The target was thioredoxin from Terrisporobacter sp.

Target sequence: MAKILNDSEFYRGIKDVDKLTVIDFFAVWCGPCKMLTPIFESLSKEMITEVTFGKIDIDRSFEIAEAYEIVSVPTMVMFRNGVEVDRIVGFVPKDQIKSKIKAHL

Starting nanobody, numbered sequentially like the target: EVQLVESGGGLVQPGGSLRLSCAASGFTFSSYEMSWVRQAPGKGLEWVSYISAPDGTTNYADSVKGRFTISRDNSKNTLYLQMNSLRAEDTASYYCAREPTSIYDRPVWGQGTLVTVSS

The predicted pose of the binder on its target:
Amino acid sequence: MAKILNDSEFYRGIKDVDKLTVIDFFAVWCGPCKMLTPIFESLSKEMITEVTFGKIDIDRSFEIAEAYEIVSVPTMVMFRNGVEVDRIVGFVPKDQIKSKIKAHL
Amino acid sequence: EVQLVESGGGLVQPGGSLRLSCAASGFTFSSYEMSWVRQAPGKGLEWVSYISAPDGTTNYADSVKGRFTISRDNSKNTLYLQMNSLRAEDTASYYCAREPTSIYDRPVWGQGTLVTVSS
């Protein structure tokens, strides 16, 4: 299940974690983010054993958004062992997200 | 000045069709992602459909998928929503929204056009 994380949950969730973690950076005013939400939830259920999914509200966690240079939403960032390994900027279809995630498994 | 002006709303019977238009001015229309958002009486906002720039991917809320089609004509600076098989629950004010290109901006809204689906 994709949880909206606070700052400590975010850093704890990616620190020294070998399991691939995908974080959806979003905002409540963002139309494409609203359209992405059900897709992200579907993926979180399909890939629950392989991937950890979480969400960051950029207006609640502005410093994290700045630290990872989030300049537009939605942006999905993929982490392994606390390090960004890839990102997807903007809305894309489910199959493209899934393919990109699988490339890092 | 950025302006979005919706038109095409009105009274229609269930099962009918309407086409909404949104005339955009004051910005480079083809560079912006656009949405249709509706608000039923006494309810919150519902994002209905999204289209990426310049003629990209579309997406729809499950409640309208298969019945509504978003499109854009960049040569006319116009966004469209074709609404077919209308139901009473589609009654709402429909708003055109220009999506921001960064987190330092916010959506721009039109004033809305009312769609009433009633026998």

All structures and binding effects described here were inferred by computation, and none was observed experimentally.

The first variant carried R106->Y in the nanobody's CDR3, and its predicted interaction with the target suffered badly. R106 had rested against target W29 and formed a salt bridge with target D59, whereas the tyrosine variant could not be placed reliably on the target. An aromatic ring might stack on a tryptophan, but it offers no positive charge to an aspartate, so the lost ion pair was a likely cause. The starting design remained the incumbent, the best design so far and the basis for the next variant.

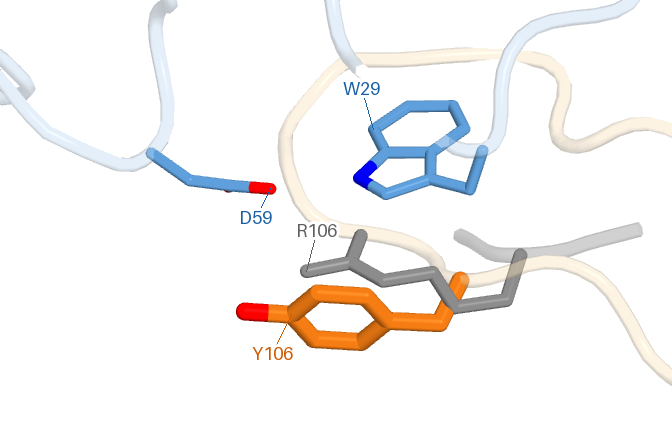
R106->Y beside target W29 and D59, with the old side chain in gray, the new one in orange and target residues in blue. Only one of the repeated predictions is pictured each time, with dashes for its possible hydrogen bonds; some don't hold up in repeat predictions, and the text doesn't count them.

Our model suggested that E99->R, also in CDR3, severely hindered recognition of the target. The glutamate had hydrogen-bonded to the backbone of target G31 and lain against P32; with arginine, no dependable binding geometry emerged. A carboxylate accepts hydrogen bonds, while the bulkier, positively charged guanidinium donates them, so arginine probably could not meet the same backbone partner. E99 was kept.

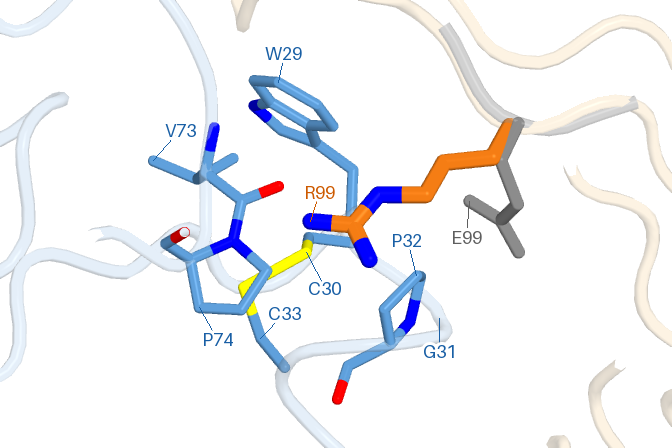
E99->R, overlaid on the earlier design's pose, near target W29, C30, G31, P32 and C33.

The CDR3 substitution T101->H was classed as enhancing predicted affinity. Threonine had only grazed target S72, and histidine did no more, so the contacts did not explain the gain. Replacing a β-branched residue may have eased the conformation of the loop, but that was conjecture. This variant became the incumbent.

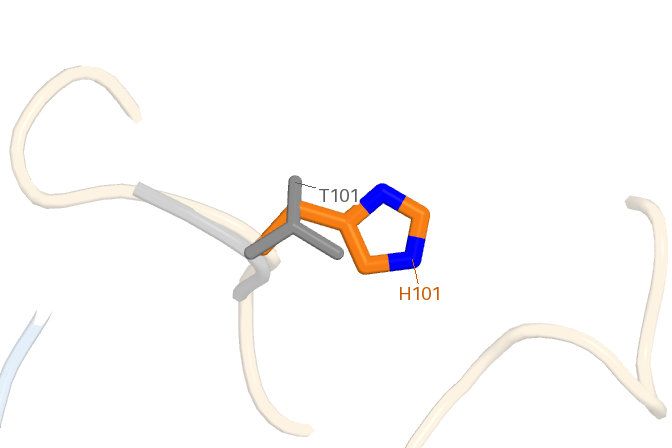
T101->H, with no target residue near enough to be drawn.

Upon S31->I in the nanobody's CDR1, the complex was predicted to form about as readily as with the incumbent. Neither serine nor isoleucine made lasting contact with the target. A hydrophobic side chain earns little unless it has a surface to bury itself against, and this one apparently had none. The substitution was not carried forward.

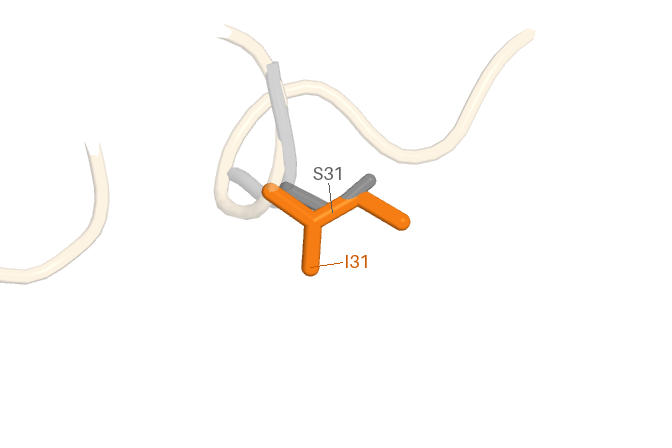
S31->I in the nanobody, with no target residue in drawing range.

With T57->I in CDR2, the modelled interaction benefited. T57 had touched target F91 in the starting design but made no persistent contact in the incumbent, and isoleucine settled against that ring. It keeps the branching of threonine while trading the hydroxyl for more hydrocarbon, which plausibly made it a better partner for phenylalanine. I57 joined H101 in the new incumbent.

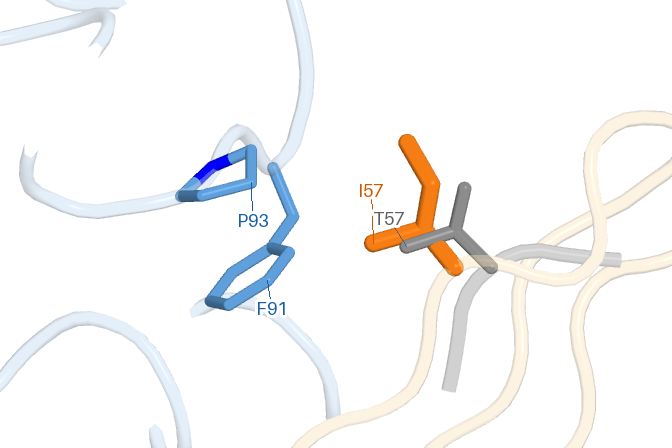
T57->I alongside target F91 and P93.

P107->A, in CDR3, was predicted to hinder recognition greatly. The proline had leaned on target W29, and the alanine variant had no convincing placement on the target. Proline rings sit well on aromatic faces and also restrict the backbone, so alanine may have given up both a contact surface and a restraint on neighbouring R106. The two effects could not be separated, and the proline stayed.

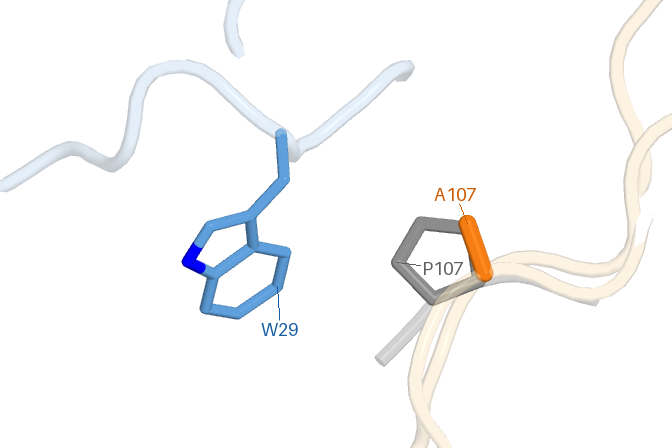
P107->A, superposed on the earlier design's pose, with target W29.

H101->Q came out essentially neutral for computed affinity. Histidine had brushed target S72, and glutamine brushed both V71 and S72 without engaging either firmly. Since glutamine served about as well, the earlier gain over threonine probably did not depend on the imidazole ring. Both residues are polar and unbranched at the β-carbon, consistent with a loop effect but no proof of one. The incumbent retained H101.

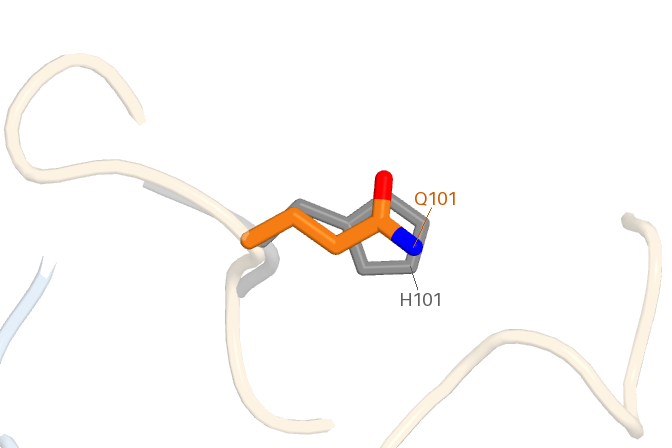
H101->Q, shown with no target residue close enough to include.

After N59->Y in CDR2, the complex was expected to form less readily. Asparagine had contacted target M35 and F91; tyrosine kept F91 and reached P93, but let go of M35. Nanobody residues Y50 and I57, both of which lay against F91 in the incumbent, also lost that contact. The large, rigid ring seemed to claim F91 at the expense of its neighbours, and the variant was set aside.

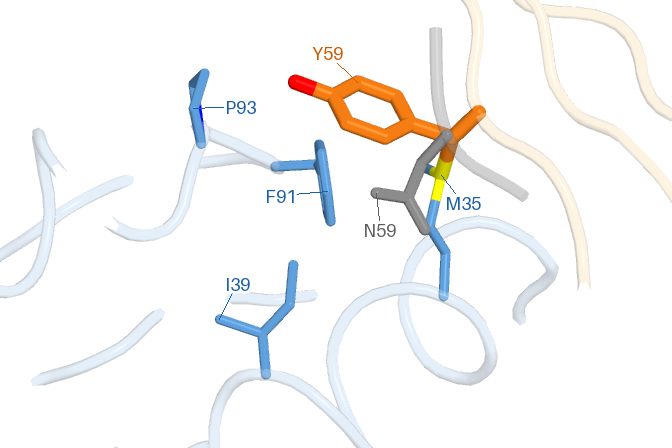
N59->Y among target M35, I39, F91 and P93.

The predicted interaction was largely unaffected by I57->L. Isoleucine had touched target F91, and leucine preserved that contact while extending to P93. The added contact brought no clear advantage, which suggested that what counted here was an aliphatic side chain of about this size against F91, with the branching pattern mattering little. I57 remained in the incumbent.

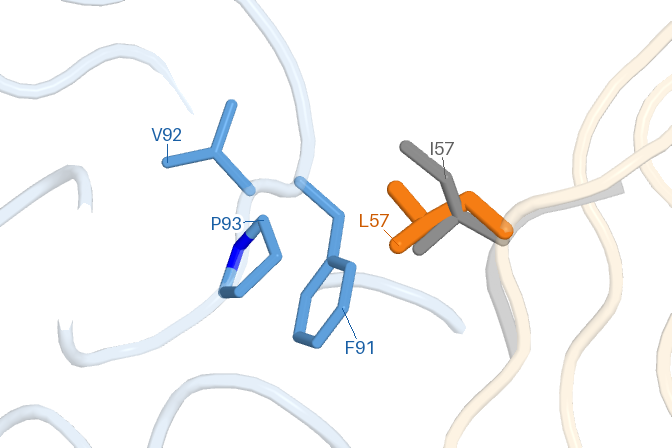
I57->L next to target F91, V92 and P93.

According to the model, S35->F in the nanobody's CDR1 sharply impaired recognition. The serine had made only glancing contact with target G31, yet with phenylalanine the complex could not be modelled with confidence. A slight contact need not mean there is room to spare. The phenyl ring probably crowded the close approach of target G31 and P32, or disturbed the nanobody's own packing. S35 was retained.

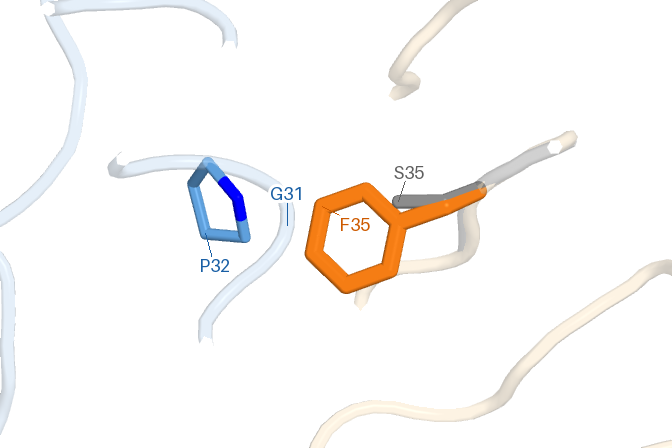
S35->F, laid onto the earlier design's pose, with target G31 and P32.

P54->G in CDR2 fell among the substitutions predicted to enhance affinity. Neither residue engaged the target in any sustained way, so direct contacts offered no explanation. Glycine allows backbone angles that proline forbids, and it may have let the turn relax in a way that suited the contacting residues of CDR2. G54 was carried forward with I57 and H101.

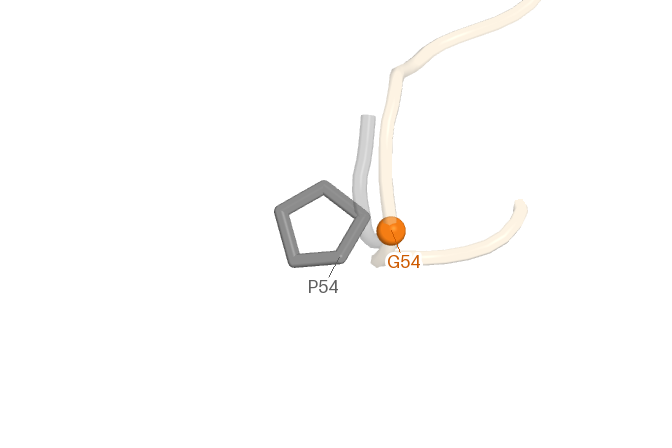
P54->G, with no target residue lying near enough to appear.

Upon N59->Q, the modelled complex formed more readily. Glutamine contacted target M35 and F91, just as asparagine had, so the partners alone did not account for the improvement. Its extra methylene may have allowed a more comfortable fit between them while the side chain stayed slim and flexible. That reading also suited the tyrosine result, where a much bulkier group had cost neighbouring contacts. This variant took over as the incumbent.

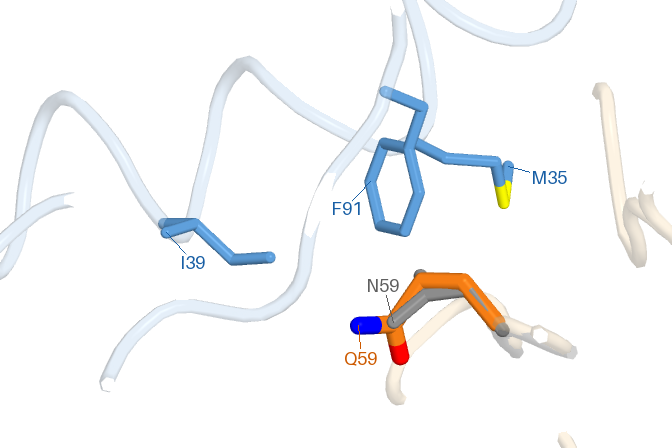
N59->Q with target M35, I39 and F91.

With P100->F in CDR3, the computed interaction suffered heavily. P100 had nestled against target W29, and the phenylalanine variant yielded no trustworthy arrangement of the complex. Although a phenyl ring can pair with tryptophan, it needs far more space than proline and does not hold the backbone in the same way. As at position 107, the compact ring appeared to matter for the shape of CDR3 around W29. The incumbent was unchanged.

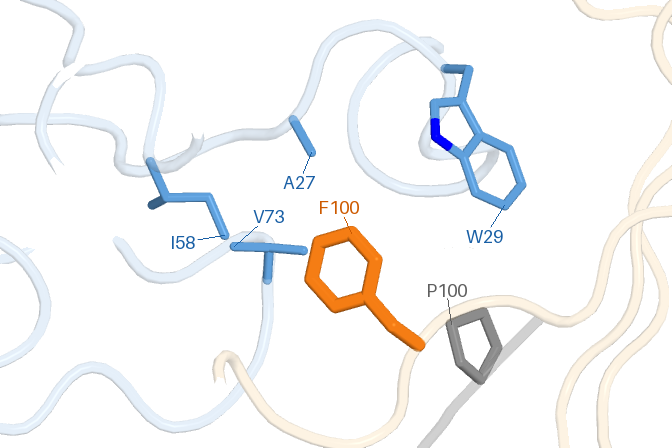
P100->F among target A27, W29, I58 and V73.

Our model indicated that E33->M in the nanobody's CDR1 strongly hindered recognition. Glutamate had only skimmed target P32, while methionine packed against it, so the fuller contact gave no account of the loss. The carboxylate may have had an electrostatic role or helped organize the nanobody's loops, and methionine could not have replaced it in either role. The variant was dropped.

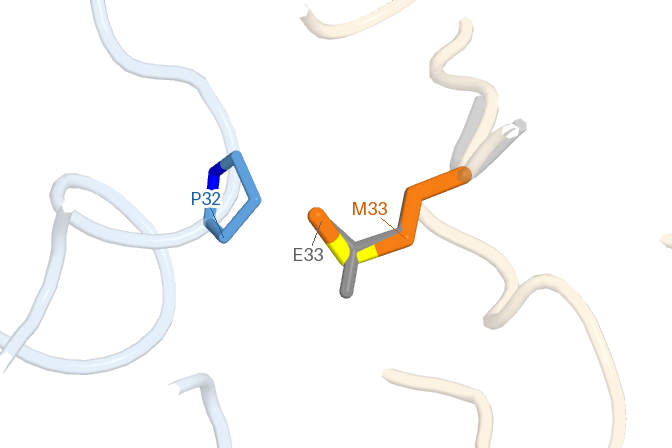
E33->M beside target P32.

E33->L was classed as markedly reducing predicted affinity. Leucine also turned the light touch on target P32 into real packing, and nanobody I57 lost its contact with target F91. A flexible and a branched hydrophobic residue had now both fared poorly, which pointed more to the missing glutamate than to the shape of its replacement. The lost F91 contact could not be the common cause, because it had survived with methionine. E33 stayed.

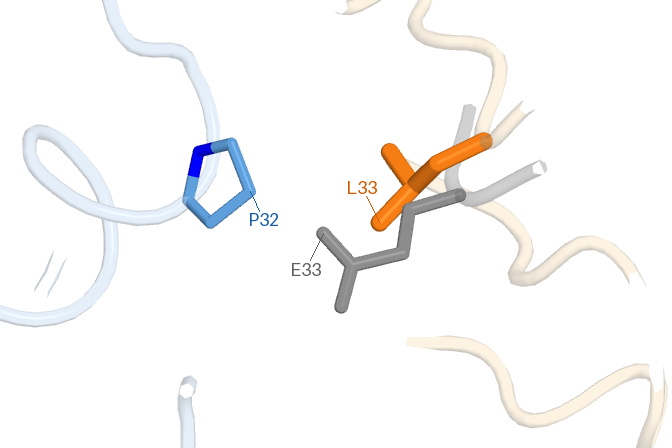
E33->L next to target P32.

Following Y104->M in CDR3, the complex was predicted to form far less readily. Tyrosine had made only marginal contact with target F62, and methionine had no stable contact with the target, although nanobody I57 gained one with target P93. These small shifts hardly explained so large a loss. The aromatic ring may have braced the loop next to I103, which lay against target I58, V71, S72 and V73. Y104 was kept.

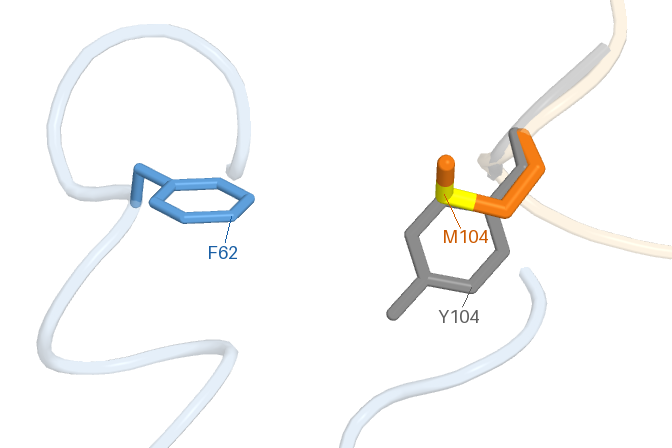
Y104->M with target F62.

The best design overall was the N59->Q variant, which combined P54->G, T57->I, N59->Q and T101->H. It was predicted to bind far better than the starting nanobody, and its interface was modelled with confidence.

Final sequence: EVQLVESGGGLVQPGGSLRLSCAASGFTFSSYEMSWVRQAPGKGLEWVSYISAGDGITQYADSVKGRFTISRDNSKNTLYLQMNSLRAEDTASYYCAREPHSIYDRPVWGQGTLVTVSS

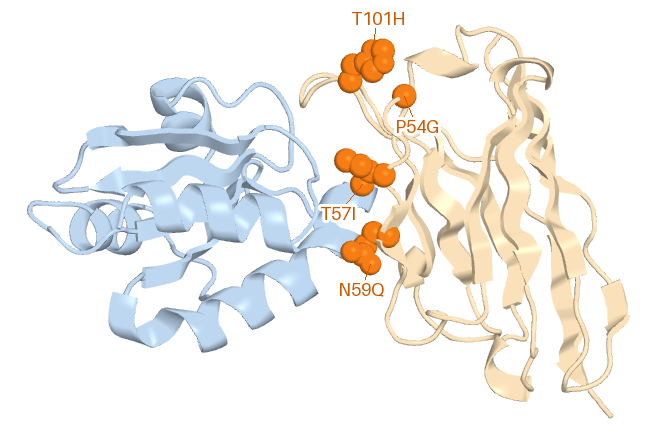
The whole final complex, with the target in pale blue, the nanobody in pale orange and the side chains that differ from the start as orange spheres.

Taken together, the predictions favored a binder that enclosed target W29 with the compact prolines P100 and P107 and with R106, whose positive charge also met target D59. They favored an acceptor, E99, for the backbone of target G31. Nanobody W47 covered target G31 and K34, Y50 lay across P32, M35 and F91, and I103 combined hydrophobic packing with a backbone hydrogen bond to target V71. These residues were never varied, so their importance rested on the modelled contacts alone.

The predicted gains at the interface came around target M35 and F91, with a medium aliphatic residue at nanobody position 57 and a slender glutamine at 59. Glycine at 54 and histidine or glutamine at 101 were also favored, for reasons the contacts left open. The predictions argued against aromatic bulk at 35, 59 and 100, against changing the charges at 99 and 106, and against trimming P107. They also disfavored hydrophobic replacements for E33 and methionine in place of Y104, even though both original residues scarcely touched the target.